Changing a minibinder against a Pseudomonas tail fiber assembly protein

The target, a tail fiber assembly protein from Pseudomonas: MMKYFKSPDGEVYAYEADGSQDEWILTNLVPMTESEVETHLNPPRDVLADQSTKLRGFIQLAAEQKLALTSRISTLNDAIDLEMATPEELEELPVRTDQLKQWKTYAVLLGRVTGQPGWPPEVEWPTQPTTGIDLSVSVTSPEAA

The starting binder, 63 residues long: SDFSKYSKKELEIHLKSGMKQIMQRQNKLLTSKLPEGEREKLKKMIKEMTEYMEELIKYLKEN

Computed backbone of the complex, before any changes:
Amino acid sequence: MMKYFKSPDGEVYAYEADGSQDEWILTNLVPMTESEVETHLNPPRDVLADQSTKLRGFIQLAAEQKLALTSRISTLNDAIDLEMATPEELEELPVRTDQLKQWKTYAVLLGRVTGQPGWPPEVEWPTQPTTGIDLSVSVTSPEAA
Amino acid sequence: SDFSKYSKKELEIHLKSGMKQIMQRQNKLLTSKLPEGEREKLKKMIKEMTEYMEELIKYLKEN
Repeated sequence: MMKYFKSPDGEVYAYEADGSQDEWILTNLVPMTESEVETHLNPPRDVLADQSTKLRGFIQLAAEQKLALTSRISTLNDAIDLEMATPEELEELPVRTDQLKQWKTYAVLLGRVTGQPGWPPEVEWPTQPTTGIDLSVSVTSPEAA
Repeated sequence: SDFSKYSKKELEIHLKSGMKQIMQRQNKLLTSKLPEGEREKLKKMIKEMTEYMEELIKYLKEN
């Protein structure tokens, strides 16, 4: 557990417990009690915090999908440019292009969520695309594991 | 620093607090007339805090 201090304004400051950061501790701070620390580490549920965490998760997923799709499309175009593309790769390219468009649209709408009149308690979540690059599987061959 | 001994919640609080403290000290450096010795000590502390928080950010990204 770290060492926790508070300012007169109620701001919370944390430092490593081993004394290595004691020189960083501002002189106007007061040590927090165990009860104050517990409440700070485990605050009552906060709708704004919960919805913000959910939004950040969706934004991160959209960013990962956009990156993976952009990379795959680049490789497929390289294969075409080098006259190495297989028939399957030629068929894949328009599918990935459409998937990327869907994820881009989703990311744009996610950027507008905090501007909704119902934010944070009543959010109209944009529809997440159901296709893309499979990022959920940490795949090594089962026989290679 | 061995960040693995702290919970993710504690590390996130530490990062938020640390970035704020760096900003406060940078503002003090820019806006206060300090003796040269105090000025150099403050610059050194800002550098040490910044390097530490960069390591913490890297750890949180990897874990």

The site lay near the target's N-terminus. The binder's opening loop and first helix ran past target Met1, Met2, Tyr4, His40 and Leu41, and along the strand from Glu11 to Tyr15. Its second helix met target Glu16, Gln21, Glu23 and Trp24. All structures and effects here are a model's predictions, plausible but never checked by experiment.

1. The first round made F3Y/E10I. Binder Phe3 had grazed target Glu16, while Glu10 had rested against target Met1 and Leu41 and hydrogen-bonded to Tyr4 and the Met2 backbone. Predicted affinity was lower than the start's. The model could not place the variant reliably, so any reason is a guess, though isoleucine cannot form those bonds.

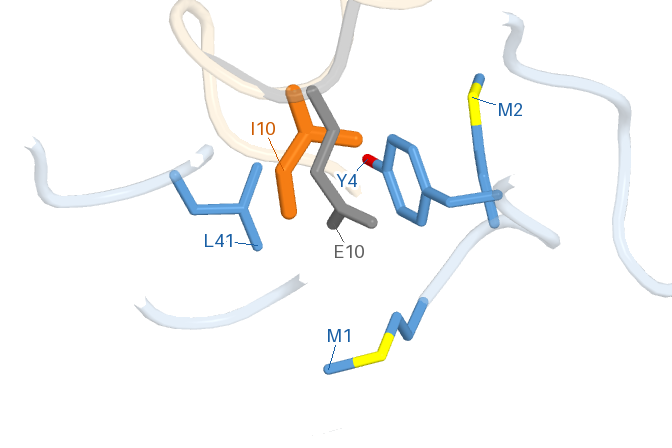
E10I near target Met1, Met2, Tyr4 and Leu41, with the variant laid onto the earlier pose (old side chain gray, new one orange, target blue). Only one of the repeated predictions is pictured each time, with dashes for its possible hydrogen bonds; the text goes by what most predictions agree on, which may be fewer bonds.

2. H14W replaced a histidine that had touched target Met2, Ala14 and Tyr15 and hydrogen-bonded to Gln21 and the Ala14 backbone. The change was predicted to be damaging. No trustworthy pose emerged; the larger ring may not have fitted such close surroundings.

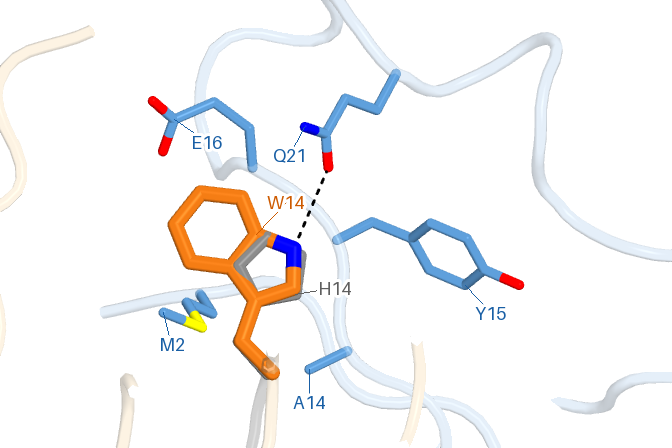
H14W among target Met2, Ala14, Tyr15, Glu16 and Gln21.

3. I13V shortened a side chain that had leaned on target His40. This variant was predicted to bind more tightly and became the running best. Val13 met both His40 and Leu41, and binder Lys20 gained contact with target Tyr13, while Lys9 left Leu41. The smaller residue perhaps let the helix settle closer.

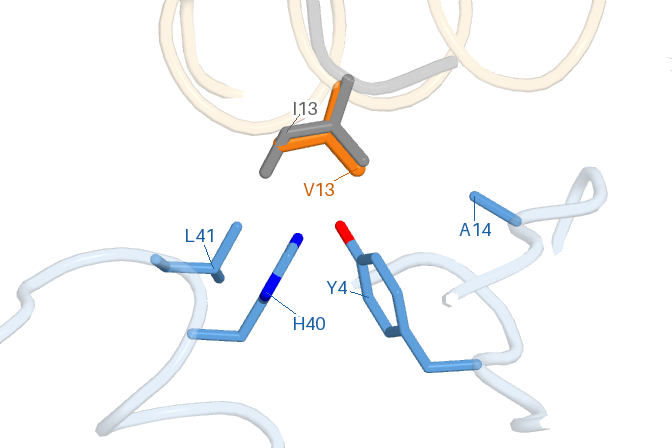
I13V beside target Tyr4, Ala14, His40 and Leu41.

4. Next came Y6H/Q24N. Binder Tyr6 had lain against target Met1, Met2 and Glu16, hydrogen-bonding to Glu16 and the Ala17 backbone; Gln24 had bonded to target Tyr13. A weaker binder was expected. His6 kept everything but the Ala17 bond, Asn24 made no lasting contact, and the pose moved. Either replacement may have been too short.

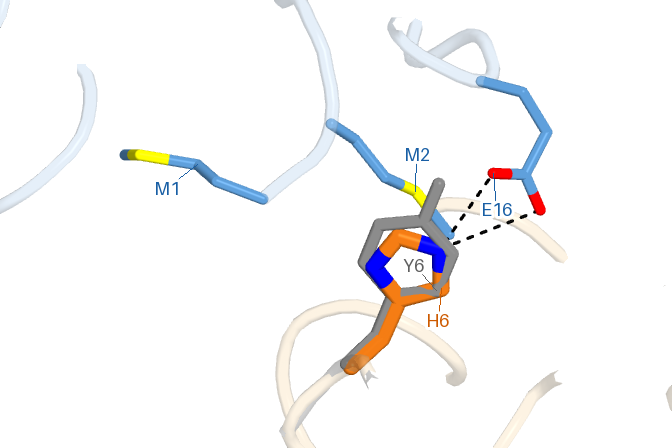
Y6H with target Met1, Met2 and Glu16, the old binder laid onto the new pose.

5. E10I/K41I altered Glu10, with its bonds to target Met2 and Tyr4, and binder Lys41, which had no stable partner. The pair was predicted to bind more weakly. Ile10 touched only Met2, and Ile41 stayed out of the interface. The lost reach and bonding at position 10 seem the likelier cause.

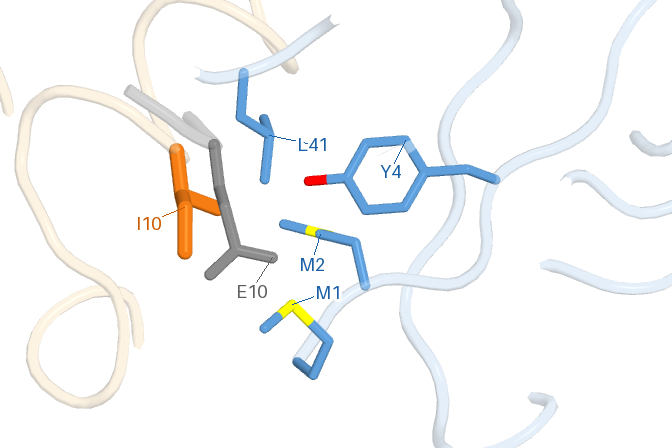
E10I with target Met1, Met2, Tyr4 and Leu41.

6. In E10R/K20R, arginine replaced both Glu10, the partner of target Met2 and Tyr4, and Lys20, which had touched target Tyr13 and formed a salt bridge with Glu11. Predicted affinity was much lower. Arg10 still bonded to Tyr4 but not to the Met2 backbone, while Arg20 kept the bridge and added a bond to the target's Val12 backbone. Charge reversal near the target's amino terminus may have hurt, but neither change was tested alone.

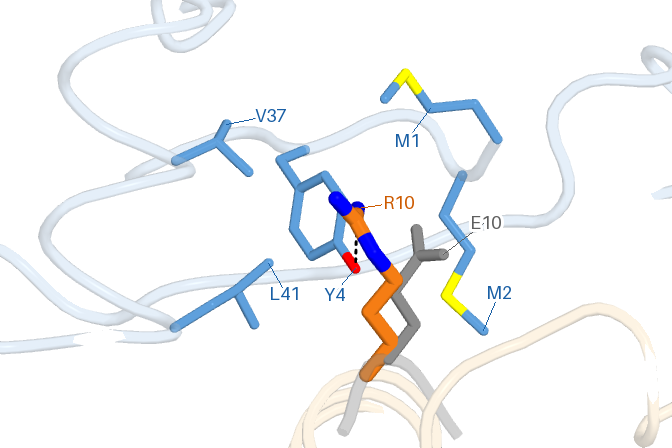
E10R with target Met1, Met2, Tyr4, Val37 and Leu41.

7. E10W/K41I put a large ring where Glu10 had sat between target Met1, Tyr4 and Leu41, and again changed the noncontacting binder Lys41. This was predicted to be severely damaging. The binder's placement was uncertain, with crowding by tryptophan one possible explanation.

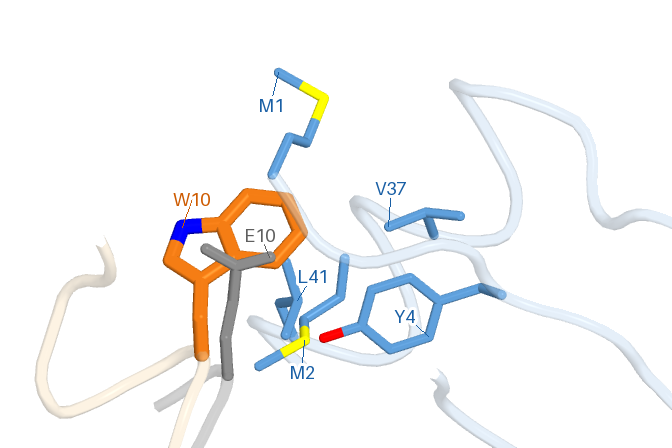
E10W amid target Met1, Met2, Tyr4, Val37 and Leu41.

8. Y52F removed the hydroxyl from a tyrosine that had hydrogen-bonded to target Glu16 and Gln21 and contacted both, along with Trp24. The result was expected to be a weaker binder. Phe52 stayed against Glu16 and Trp24 but lost both bonds, suggesting that this spot favored a ring with a polar group.

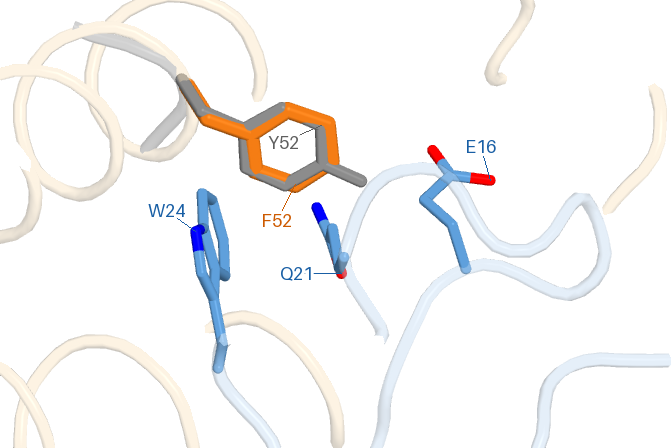
Y52F with target Glu16, Gln21 and Trp24, the old binder laid onto the new pose.

9. Y6F made the same change at Tyr6, which had bonded to target Glu16 and the Ala17 backbone. Predicted affinity was lower. Phe6 still covered Met1, Met2 and Glu16, but both bonds vanished, as did that from binder Glu10 to Met2. The pose shifted, bringing new contacts with target Thr131 and Asp134. The hydroxyl probably helped hold this end in place.

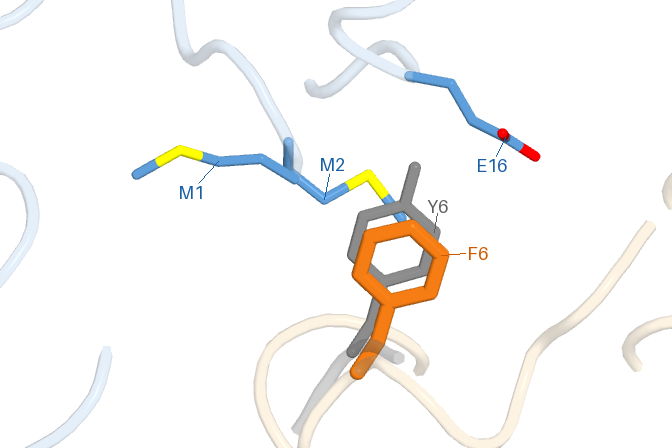
Y6F with target Met1, Met2 and Glu16, the old binder laid onto the new pose.

10. F3L/Y6F changed both Phe3, which had brushed target Glu16, and Tyr6, which had bonded to it. The variant was predicted to bind more weakly. Leu3 remained marginal and Phe6 again made no hydrogen bonds, so the missing hydroxyl could account for the result.

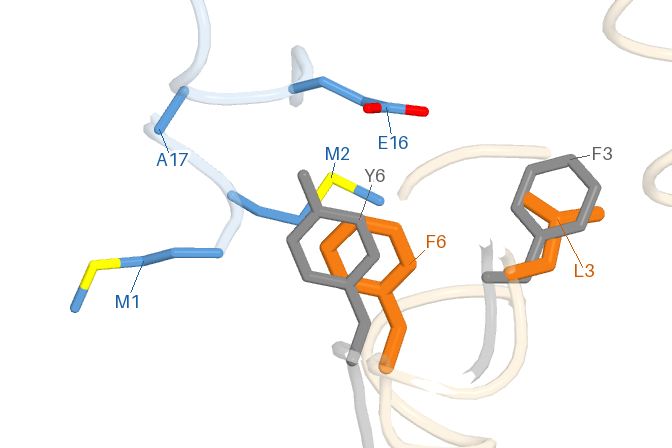
Y6F and F3L near target Met1, Met2, Glu16 and Ala17.

11. E10M/R25L replaced two hydrogen-bonding residues: Glu10, bound to target Met2 and Tyr4, and Arg25, bound to the target's Trp24 backbone. The pair was predicted to be tolerated, with about the same affinity, and was not kept. Met10 preserved the packing against Met1 and Leu41 without either bond. Leu25 lost contact, but binder Gln21 took over the Trp24 bond and reached target Leu26. Methionine's unbranched chain may have stood in for glutamate's shape, with the new contacts offsetting the losses.

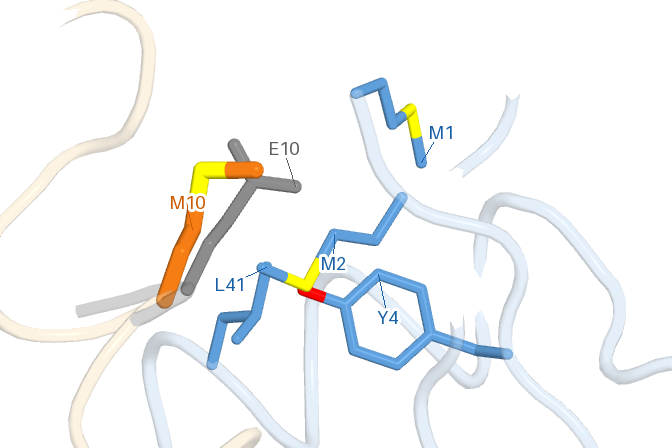
E10M with target Met1, Met2, Tyr4 and Leu41.

12. E10L changed only the glutamate that had bonded to target Met2 and Tyr4 and touched Met1 and Leu41. A much weaker binder was expected, and the model found no convincing placement. Since methionine had been tolerated in round 11, lost bonds alone seem insufficient; leucine's shorter, branched shape may also have mattered.

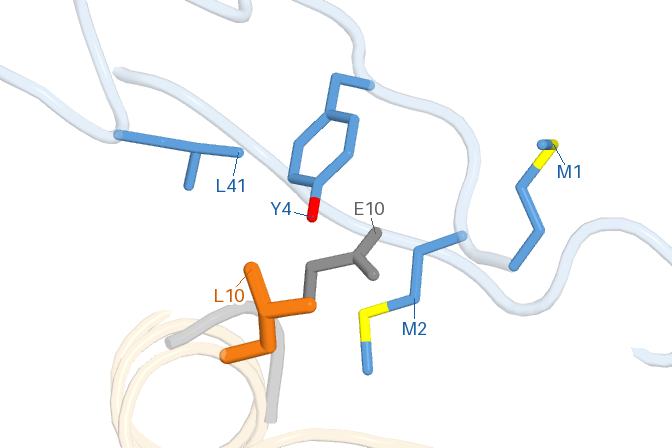
E10L with target Met1, Met2, Tyr4 and Leu41.

13. K5A/Y6I altered two partners of target Glu16: Lys5 had formed a salt bridge with it, and Tyr6 a hydrogen bond. The changes were predicted to be damaging. Ala5 had no steady partner and Ile6 met only target Met2, so the loop had probably lost much of its grip.

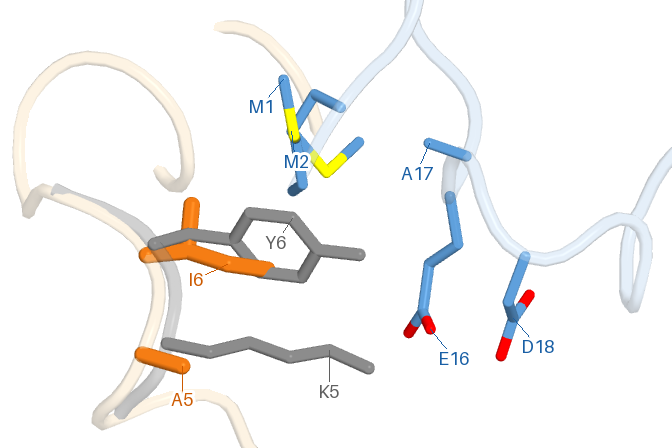
Y6I and K5A near target Met1, Met2, Glu16, Ala17 and Asp18.

14. E10I/E48A changed Glu10, the link to target Met2 and Tyr4, and Glu48, which had skimmed target Trp24. Predicted affinity was lower. Ala48 stayed peripheral, Ile10 again reached only Met2, and binder Ser1 and Lys5 lost their links to target Glu16. The resemblance to round 5 points toward the isoleucine.

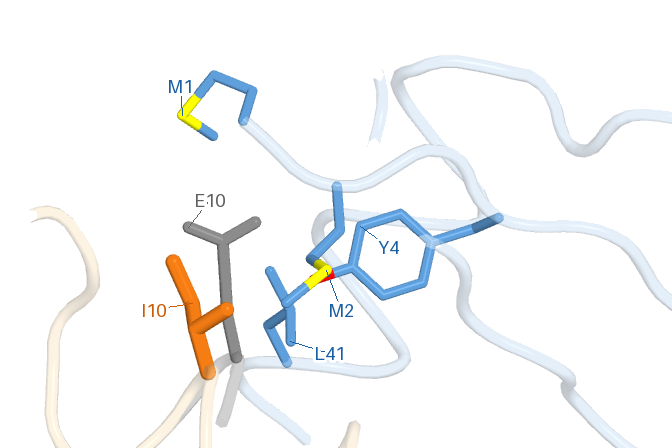
E10I against target Met1, Met2, Tyr4 and Leu41.

15. Q24I/Y52H replaced Gln24, which had bonded to target Tyr13, and Tyr52, which had bonded to target Glu16 and Gln21. The pair was predicted to be advantageous and joined I13V in the running best. Ile24 lay lightly against target Tyr13, Leu26 and Ala144. His52 still touched Glu16 and Trp24 and, unlike phenylalanine, kept the Gln21 bond, although binder His14 lost its own bond to that residue. A polar ring again seemed suitable, but the credit could not be divided between the changes.

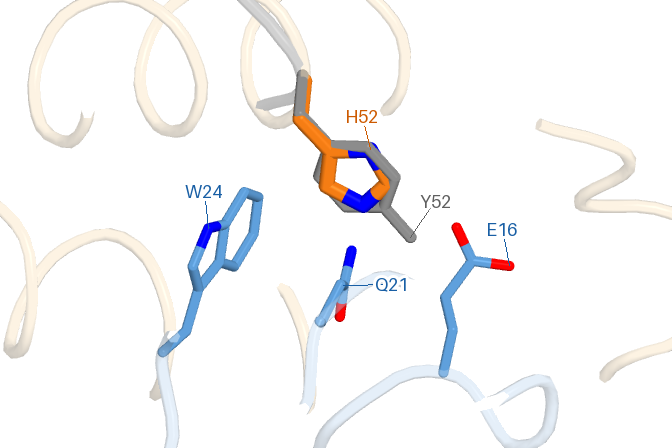
Y52H with target Glu16, Gln21 and Trp24.

16. S7P/L30R involved a loop serine and a first-helix leucine, neither in steady contact with the target. The variant was expected to be a stronger binder and became the running best. Neither new residue engaged the target, though binder Glu10 gained packing against target Tyr4. The contacts explain little here; proline may have stiffened the start of the helix, or arginine may have suited an exposed position.

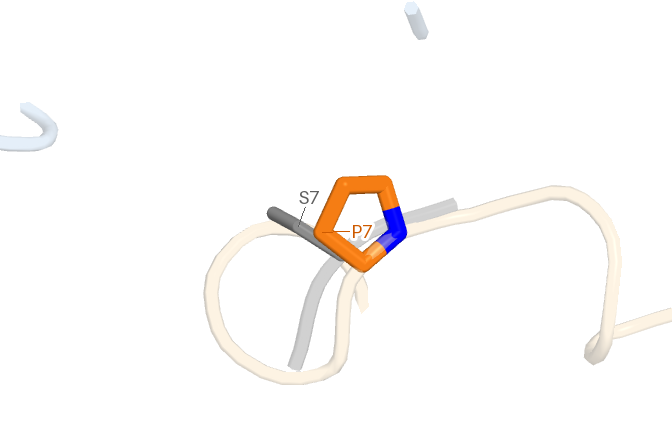
S7P, with no target residue near enough to be drawn.

17. K61A trimmed a lysine near the binder's C-terminus that had no lasting target contact. Predicted affinity was essentially unchanged, and the running best stayed as it was. Ala61 was also outside the interface, which probably explains the indifference.

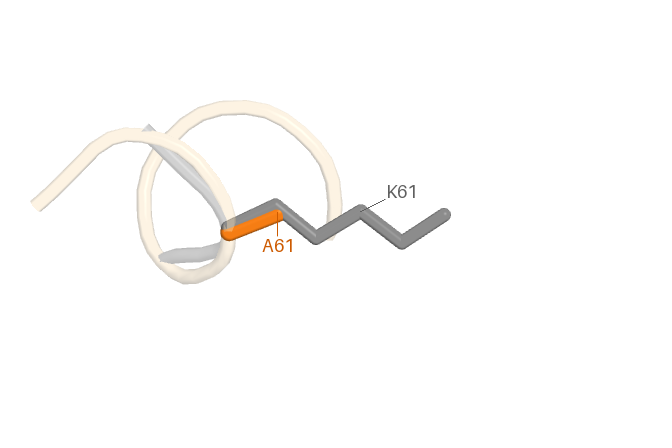
K61A, with no target residue within drawing range.

18. Y6L/K9I replaced Tyr6, with its bonds to target Glu16 and Ala17, and Lys9, which by then lay against target Leu41 and bonded to its backbone and to Asn42. The variant was predicted to bind more weakly. Leu6 kept only Met1 and Met2, and Ile9 only its packing on Leu41. Losing hydrogen bonds at both positions was the likely cost.

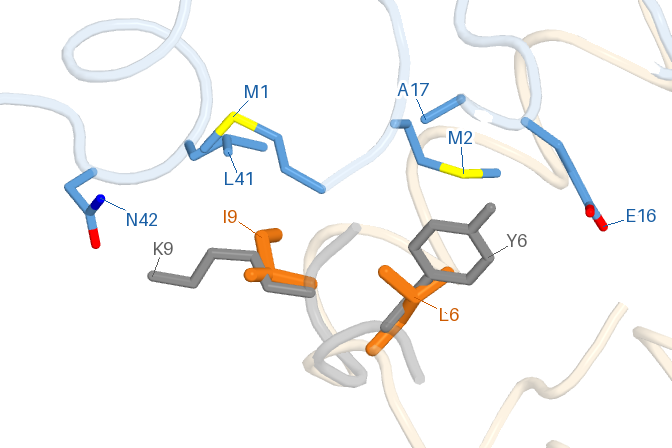
Y6L and K9I with target Met1, Met2, Glu16, Ala17, Leu41 and Asn42.

The best design overall came from round 16 and carried S7P/I13V/Q24I/L30R/Y52H. It had a confidently modelled interface and was predicted to bind far more tightly than the start.

Its sequence: SDFSKYPKKELEVHLKSGMKQIMIRQNKLRTSKLPEGEREKLKKMIKEMTEHMEELIKYLKEN

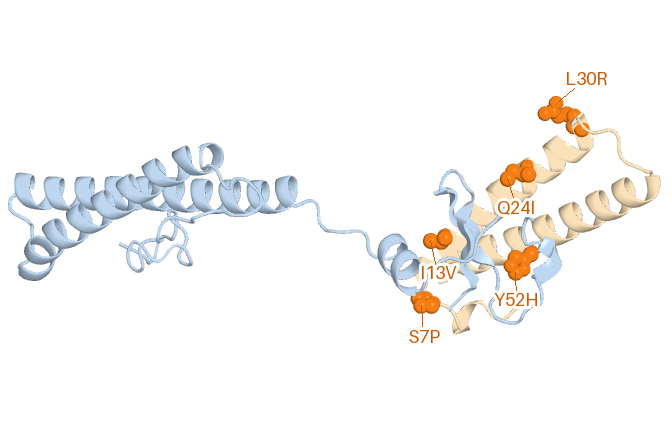
The final complex, with the target pale blue, the binder pale orange and side chains that differ from the start as orange spheres.

Against this target, the predictions favored side chains that both pack and hydrogen-bond. Binder position 6 did best with tyrosine, covering target Met1 and Met2 while bonding to Glu16 and Ala17. Position 10 favored glutamate, bonded to target Tyr4 and the Met2 backbone, and methionine was the only substitute in a tolerated variant. Position 13 preferred the smaller valine beside target His40, position 14 histidine over tryptophan, and position 52 a polar ring able to bond to target Gln21.

The rest of the modelled interface was tested less or not at all. It included binder Lys9 at target Leu41 and Asn42, binder Ser17, Lys20 and Gln21 along the target strand, and binder Met45 and Met49 over target Trp24. The predictions argued against branched, bulky or positive residues at position 10, against tryptophan at 14, and against removing the hydrogen-bonding groups at 6 and 52.